A cysteine sits where a glycine-rich loop runs into a helix on the surface of a protein-tyrosine-phosphatase from Eubacteriales. That loop, a second loop and parts of two helices made up the site for a nanobody, which was edited one variant at a time. Everything here was computed, not measured: the structures are predictions, and each verdict on binding comes from assessing the predicted interface.

The target: MTGYWDIHNHILPGVDDGSGCMRETMEMLEEEYRQGVRHIVFTPHYRRGMFAIPREEIQTVYARVCEMAADRFPEMEFYLGCEYYIHSDASVERLRGNPKYYMAGSRTVLMEFAYEASYAWIMQTVSEVRQMGLQPVVAHAERYECLYKGRDRVAELKTQGAYIQINCESILGKCGRKAKHFCMKLLKEDQIDLMASDAHDTEYRIVNIREAAELISRKFGQEKVETIFIHIPKKIILT

The starting nanobody: EVQLVESGGGLVQAGGSLRLSCVASGIIIDDSYLAWYRQPPGNERDWVATILDDFKMYADSVKGRFTVSRDNAKNTLYLQMNSLEPEDTATYYCWDAVHKIWGQGTLVTVSS

In silico complex, binder last:
């Protein structure tokens, strides 16, 4: 099957803790293409104090990757997004009217929190981002300790208008049994909107979209695969 | 054993120049995207410059004054800093994107 979206990855070279060179970037794109991915939203980290190269310079790197990739992957479509780190009221307020932090030309924001962030902080942020007329996506929700506590916290975030994204590596067991069990529970409860590779390299945190899609197809059916990997991504990025 | 070591920092008068070096040991950096960051006293670490093969990018605050370069034979990244201003005072760090490691930093102090 082809036509998958990967809406969360660190494939752009040299701009964060993901790919370190153009050769590694091209290898990762080749693997995406081989696995049936046809739409890639590059989401380099934006986190003041660590990785905060201005969007204009990220755009230059993005353009160079697209130029090199065009002949190699003729059916691949590329978009530029951001994995935006939320750590303060100032970081939340910075999103207002600043589309350089959004996913491509959409009003969608891929939001990352500290792993030990409080539930109250995540919920407050979702509510505030919604009030700005933006669509929040909670990145790799299975990494936040607070969401494992309590009975219905992910459902409550969705009720406040968040989309929930989990990493493919988590359902494949690469982040331990606890994370896998949590993700499978959320899938059974129909609480997951998006899955993505969160790929960083070619050795340890790799592109794994096909294996994840095959697992979802076996456990939940092909319609769930198309919803998570195609329809919802298309909705939040293109409309 | 694997490390990046910055050097060349120090005290300099405004308008002066410094050249920072970042020497890699235990790894080869010639294929890496390499960057300089700086952390002003009491502030967050900020991006300064990146070198991507022959392509170079600079923060607006340093364009025209700073030049990043590398010498692969010496396994070394450089930052040439000209027309220094007090606002350039910071600890300067190098970063190797392939190996995902930081140096320990070198302090640059620019006096009025």
């Amino acid at each position: 099957m082809t036509g998958y979206w990967d809406i969360h990855n660190h494939i752009l070279p040299g701009v964060d803790d993901g790919s370190g060179c153009m050769r590694e970037t091209m290898e990762m794109l080749e693997e995406e293409y081989r696995q049936g991915v046809r739409h890639i939203v590059f989401t380099p980290h934006y986190r003041r104090g660590m990785f905060a190269i201005p969007r204009e310079e990220i755009q230059t790197v993005y353009a160079r990757v697209c130029e090199m990739a065009a002949d190699r992957f003729p059916e691949m479509e590329f978009y530029l997004g951001c994995e935006y780190y939320i750590h303060s009221d100032a970081s939340v307020e910075r999103l207002r009217g600043n589309p350089k932090y959004y996913m491509a030309g959409s009003r969608t924001v891929l939001m990352e929190f500290a792993y030990e962030a409080s539930y109250a902080w995540i919920m407050q942020t979702v509510s505030e981002v919604r009030q700005m007329g933006l669509q929040p996506v909670v990145a790799h929700a299975e990494r936040y300790e607070c969401l494992y506590k309590g009975r219905d916290r992910v459902a409550e975030l969705k009720t406040q208008g968040a989309y929930i994204q989990i990493n493919c590596e988590s359902i494949l067991g690469k982040c331990g049994r606890k994370a896998k069990h949590f993700c499978m529970k959320l899938l059974k409860e129909d609480q997951i909107d998006l899955m993505a590779s969160d790929a960083h390299d070619t050795e340890y945190r790799i592109v794994n979209i096909r294996e994840a899609a095959e697992l979802i197809s076996r456990k939940f059916g092909q319609e769930k695969v198309e919803t998570i990997f195609i329809h919802i991504p298309k909705k939040i990025i293109l409309t | 054993e694997v490390q990046l070591v910055e050097s060349g920092g120090g005290l300099v008068q405004a308008g002066g120049s410094l050249r920072l070096s970042c020497v890699a040991s235990g790894i080869i950096i010639d294929d890496s995207y390499l960057a300089w960051y700086r952390q002003p006293p009491g502030n967050e670490r900020d991006w300064v410059a990146t070198i991507l093969d022959d392509f170079k990018m600079y923060a607006d605050s340093v364009k025209g004054r700073f030049t990043v370069s590398r010498d692969n034979a010496k396994n070394t990244l450089y930052l040439q800093m000209n027309s220094l201003e007090p606002e350039d005072t910071a600890t300067y760090y190098c970063w190797d994107a392939v190996h995902k490691i930081w140096g320990q930093g070198t302090l640059v102090t620019v006096s009025s």

Residues are numbered sequentially along each chain, not by an antibody scheme. Each variant was built on the incumbent, the best design so far, and compared with it.

## Positions 58 and 97

Leucine in place of Tyr58, together with valine in place of Ala97, left the nanobody a far weaker binder in the prediction. Tyr58, in CDR2, had only grazed the target's Glu57, while Ala97, in CDR3, had rested on the target's Gly20. The variant had no reliable pose. A branched valine may have crowded the loop, but the two swaps cannot be judged separately.

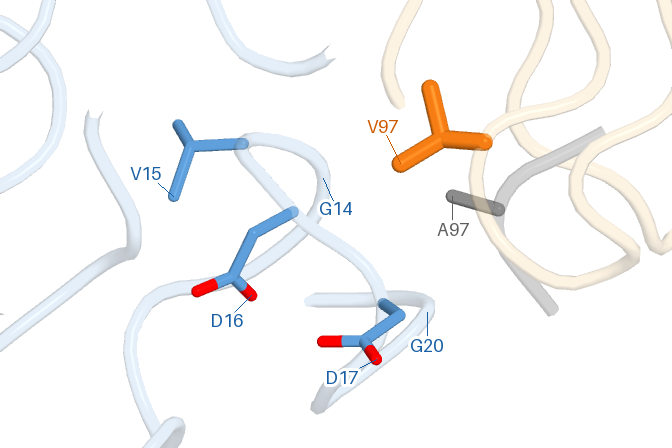
Valine in place of Ala97 near the target's Gly14, Asp17 and Gly20, with the old side chain gray, the new one orange and target residues blue. Here and below, any dashes link polar atoms that lie close in one sampled model; the text counts only contacts that most of the models share.

## Arginine at 33

With arginine in place of Tyr33, the nanobody was predicted to bind far less strongly. This CDR1 tyrosine had lain against the target's Pro13, Gly14, Gly20 and Cys21, and made a backbone-to-backbone hydrogen bond with Gly20. No trustworthy complex emerged. Glycines leave the backbone open for a flat ring to cover, a job that probably suits a flexible, charged chain poorly.

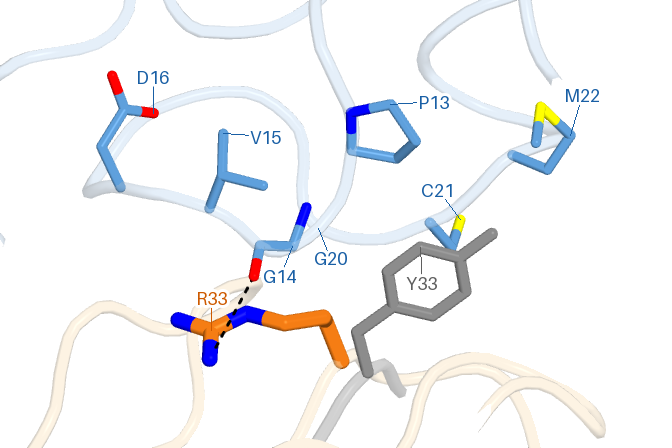
Arginine in place of Tyr33, by the target's Pro13, Gly14, Gly20 and Cys21.

## Lysine at 55

The takeaway for lysine in place of Phe55: predicted binding deteriorated sharply. From CDR2, the phenylalanine had packed against Thr60 and Arg64 on a target helix. The model could not place the variant with confidence, perhaps because a nonpolar contact had become a positive charge beside an arginine.

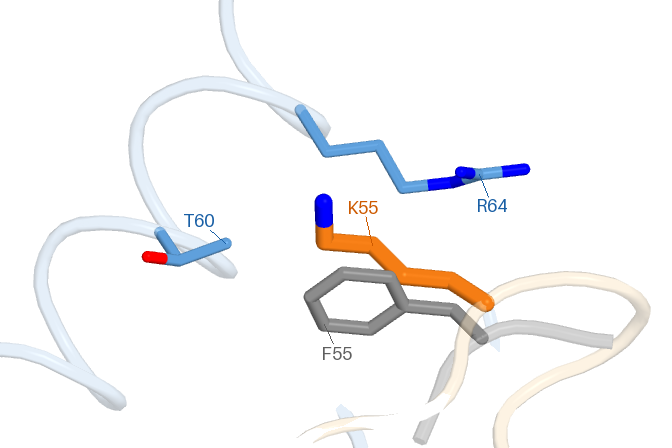
Lysine in place of Phe55, by the target's Thr60 and Arg64.

## Asparagine at 98

Asparagine in place of Val98 made for a weaker predicted binder. The CDR3 valine had touched the target's Gly20 and Cys21, and without it the pose became uncertain. An amide is costly to pull out of water unless it finds hydrogen-bond partners, which this patch may not have offered.

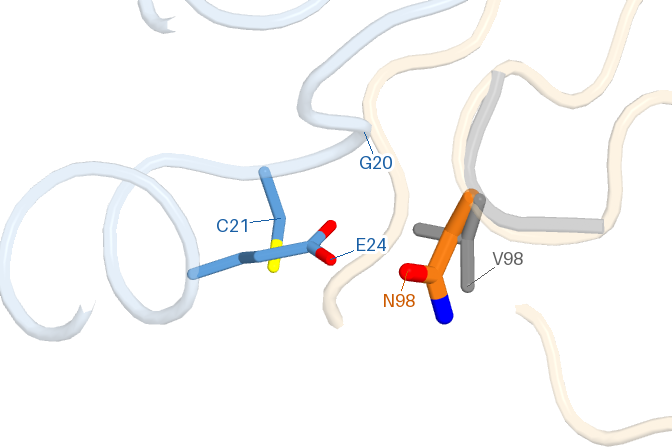
Asparagine in place of Val98, by the target's Gly20, Cys21 and Glu24.

## Aspartate at 55

Given aspartate in place of Phe55, the nanobody was expected to bind much less strongly. A negative charge might have paired with the target's Arg64, but no dependable pose appeared. With both charges faring badly, the likelier need here was nonpolar packing along the arginine's carbon chain.

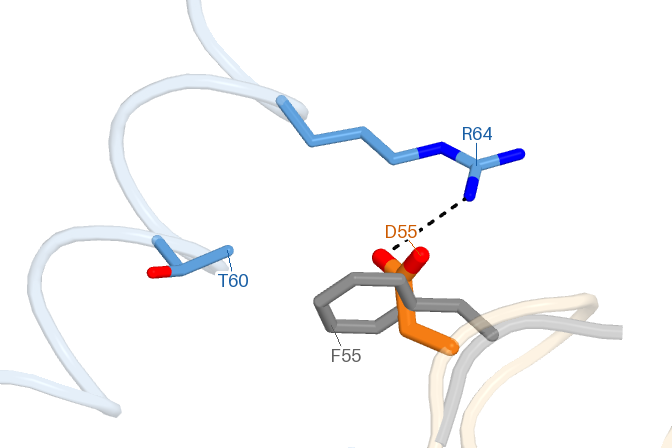
Aspartate in place of Phe55, by the target's Thr60 and Arg64.

## Lysine at 95

For lysine in place of Trp95, computed binding fell steeply. The CDR3 tryptophan had met the target's Phe51, ring against ring, and the variant had no convincing pose. Despite the target aspartates nearby, a thin, charged chain apparently could not stand in for that broad surface.

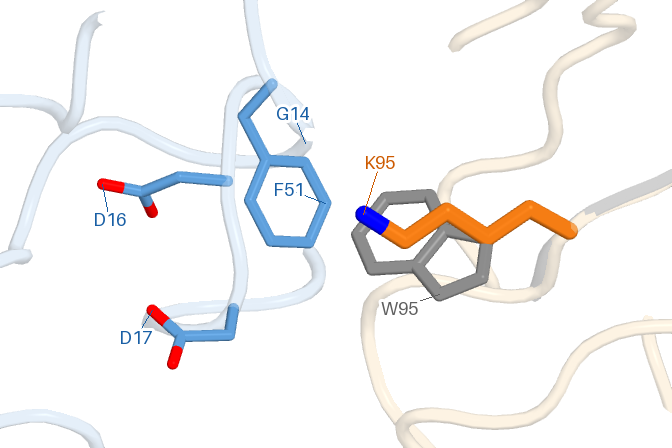
Lysine in place of Trp95, laid onto the earlier design's pose, by the target's Asp16, Asp17 and Phe51.

## Tyrosine at 100

Tyrosine in place of Lys100 left a much weaker binder in the model. The CDR3 lysine had lain along the target's Asp17 and Gly18 and hydrogen-bonded to the Gly18 backbone. The variant's placement was unresolved. A slim, positive hydrogen-bond donor plausibly fits this acidic loop better than a rigid, neutral ring.

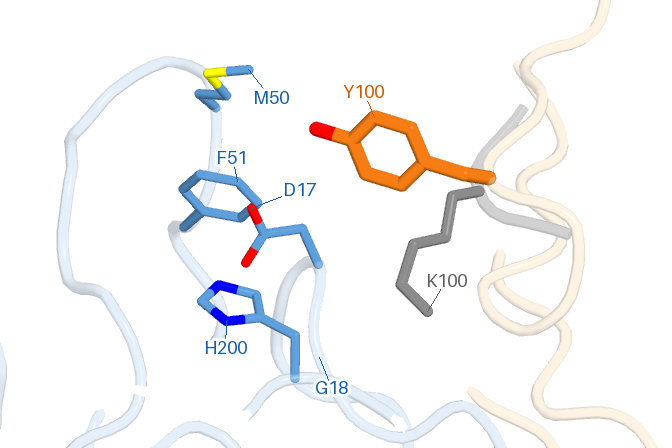
Tyrosine in place of Lys100, by the target's Asp17, Gly18 and Phe51.

## Tyrosine at 95

With tyrosine in place of Trp95, the nanobody was predicted to bind less strongly. The setback was milder than with lysine, though again no firm pose emerged. Keeping a ring probably helped, but the target's Phe51 seemed to prefer tryptophan's larger face.

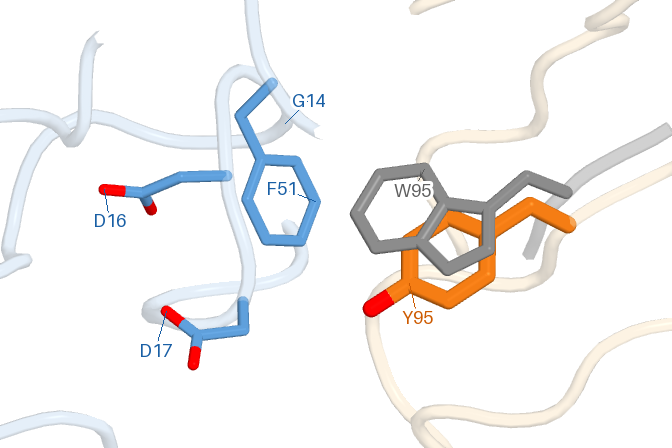
Tyrosine in place of Trp95, by the target's Gly14, Asp17 and Phe51.

## Arginine at 50

The verdict on arginine in place of Thr50: modelled binding worsened greatly. This CDR2 threonine had only brushed the target's Gly14 and Ile53, so there was little contact to lose, yet the variant could not be placed reliably. There may simply have been no room for a long, charged side chain.

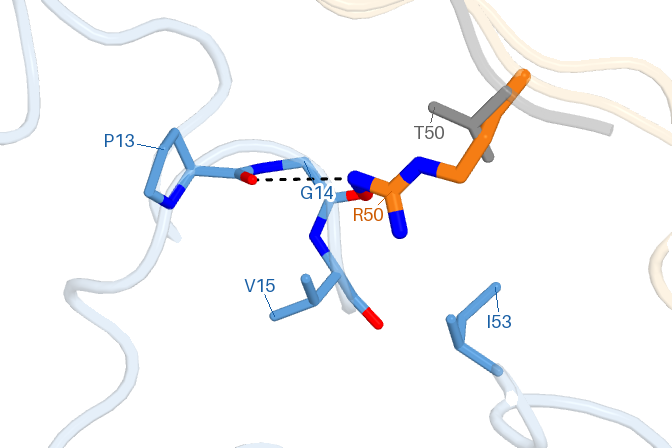
Arginine in place of Thr50, by the target's Gly14 and Ile53.

## Tryptophan at 33

Tryptophan in place of Tyr33 produced a far weaker predicted binder. No credible pose replaced the tyrosine's fit against the target's Pro13, Gly14, Gly20 and Cys21. Being aromatic was evidently not enough, and the double ring may have been too wide.

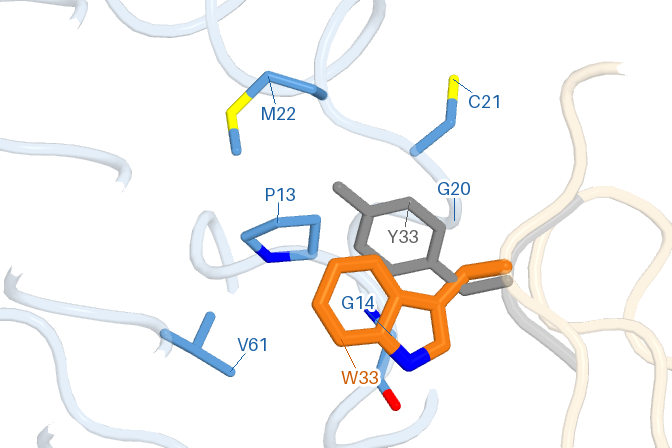
Tryptophan in place of Tyr33, by the target's Pro13, Gly14, Gly20 and Cys21.

## Leucine at 98

With leucine in place of Val98, the nanobody was expected to bind far more strongly. Valine had touched the target's Gly20 and Cys21, whereas leucine packed only on Gly20, so its own contacts do not explain the gain. The longer nonpolar chain may have seated the binder better, since the binder's Tyr33 now also reached the target's Met22 and hydrogen-bonded to its backbone. This variant became the incumbent.

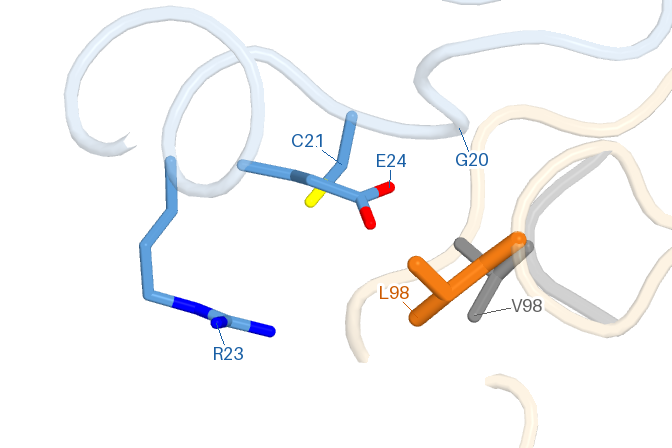
Leucine in place of Val98, by the target's Gly20, Cys21 and Glu24.

## Phenylalanine at 33

The takeaway for phenylalanine in place of Tyr33: predicted binding held about steady. The ring still covered the target's Pro13, Gly14, Gly20 and Cys21, and the backbone bond to Gly20 survived. The packing and hydrogen bond with the target's Met22 went, suggesting that the ring mattered more than its hydroxyl. The incumbent kept its tyrosine.

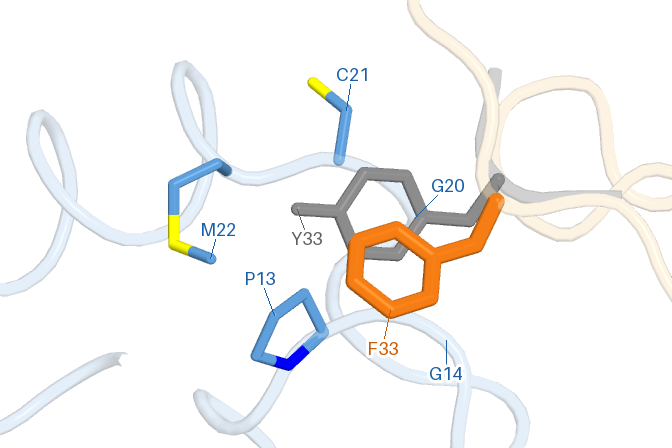
Phenylalanine in place of Tyr33, by the target's Gly20, Cys21 and Met22.

## Histidine at 33

Histidine in place of Tyr33 left the nanobody a much weaker binder by prediction, with no settled pose. Its ring is smaller and more polar than tyrosine's. Taken together, the swaps here suggested that the target's surface from Pro13 to Cys21 wants a six-membered, largely nonpolar ring.

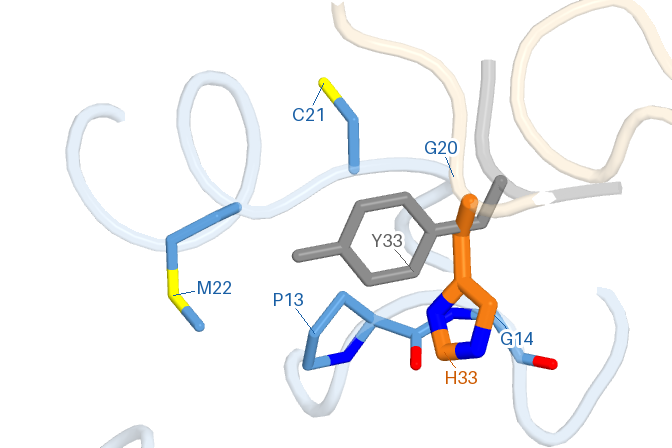
Histidine in place of Tyr33, by the target's Pro13, Gly14, Gly20 and Cys21.

## Leucine at 57

With leucine in place of Met57, the nanobody was predicted to bind more strongly. The CDR2 methionine had packed on the target's Glu57 and Val61; leucine kept Glu57 and traded Val61 for Thr60. A compact, less flexible side chain may sit better on this helix. Although the binder's Glu44 lost its salt bridge to the target's Arg48, the variant took over as incumbent.

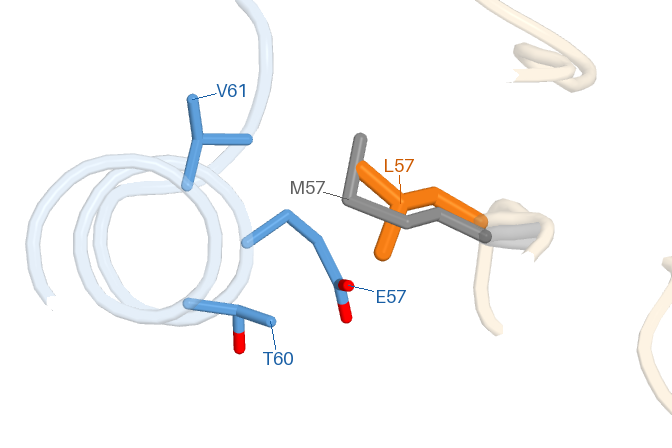
Leucine in place of Met57, by the target's Glu57, Thr60 and Val61.

## Positions 52 and 55

For tyrosine in place of Leu52 along with leucine in place of Phe55, computed binding improved. Leu52, in CDR2, had scarcely reached the target's Val61, but the tyrosine packed on the target's Cys21 and Met22 and hydrogen-bonded to the Met22 backbone. Leu55 kept the contact with the target's Arg64 and gave up Thr60.

Meanwhile the binder's Tyr33 lost its contacts with Met22, and its Ala97 came away from the target's Gly20. Tyr52 appeared to have taken over Met22, but neither swap was tested alone, so the credit belongs to the pair. Both were carried forward.

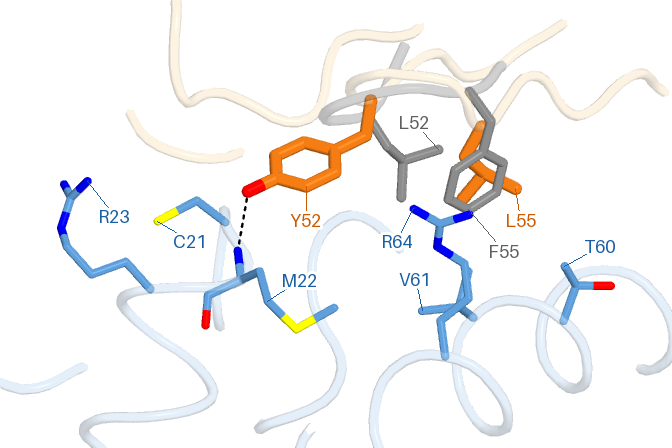
Tyrosine in place of Leu52 and leucine in place of Phe55, by the target's Cys21, Met22, Thr60 and Arg64.

## Tyrosine at 57

Tyrosine in place of Leu57 made a far weaker binder in the model. The leucine had by now been resting on the target's Thr60 alone, and the tyrosine lay against the target's Glu57 and Val61 instead.

The framework contacts shifted too. The binder's Tyr37 met the target's Met50, its Glu44 left Gly49 and formed a salt bridge with Arg47, and its Trp47 left Glu57 and gained a backbone hydrogen bond with Gly49. The binder's Asp60 also escaped the like charge of the target's Glu57. These changes do not readily explain the drop, though the bulky ring may have nudged the nanobody into a poorer fit.

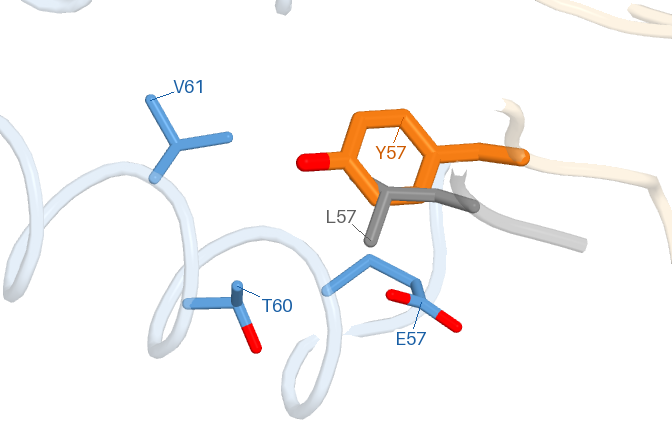
Tyrosine in place of Leu57, by the target's Glu57, Thr60 and Val61.

## Phenylalanine at 58

With phenylalanine in place of Tyr58, the nanobody was expected to bind about as strongly. Either ring only skimmed the target's Glu57, so the hydroxyl probably contributed little. The incumbent stayed.

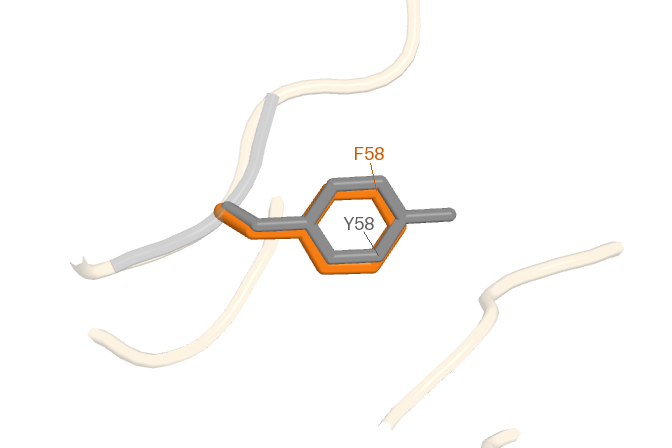
Phenylalanine in place of Tyr58, with no target residue close enough to be drawn.

## What this target wants

The best design carried Tyr52, Leu55, Leu57 and Leu98. It had a confidently modelled interface and was predicted to bind far better than the starting nanobody.

Its sequence: EVQLVESGGGLVQAGGSLRLSCVASGIIIDDSYLAWYRQPPGNERDWVATIYDDLKLYADSVKGRFTVSRDNAKNTLYLQMNSLEPEDTATYYCWDALHKIWGQGTLVTVSS

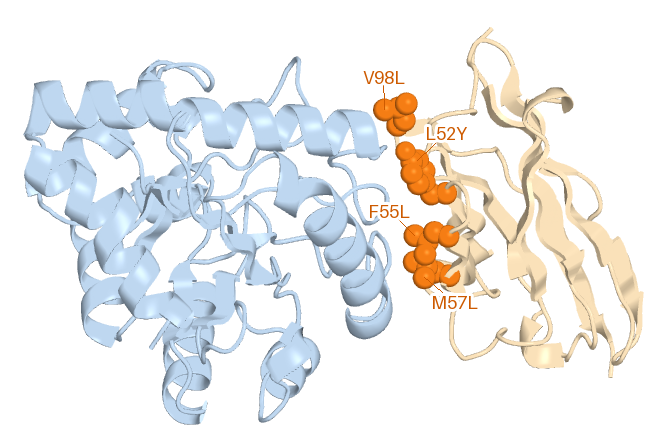
The final complex, with the target pale blue, the binder pale orange and the side chains that differ from the start as orange spheres.

Over the target's glycine-rich loop, the predictions favor tyrosine or phenylalanine at binder position 33, leucine at 98 against Gly20 and Cys21, and lysine at 100 to reach the Gly18 backbone. Against the target's Phe51, they favor tryptophan at 95. Along the helix bearing Thr60 and Arg64, they favor leucine at 57 and a nonpolar residue at 55, where leucine did well when paired with a Tyr52 reaching the target's Met22.

The final model also had the binder's Trp47 on the target's Ile53, Pro54 and Glu57, and salt bridges from the binder's Asp31, Glu44, Asp54 and Lys63 to the target's Arg23, Arg48, Arg64 and Glu57, respectively. None of those binder positions was varied, so their worth remains untested.

The predictions argue against putting a charge at 33, 55 or 95, histidine or tryptophan at 33, asparagine at 98, and bulky replacements such as arginine at 50 or tyrosine at 57 or 100. Above all, they favor nonpolar side chains closely sized to the surface they cover.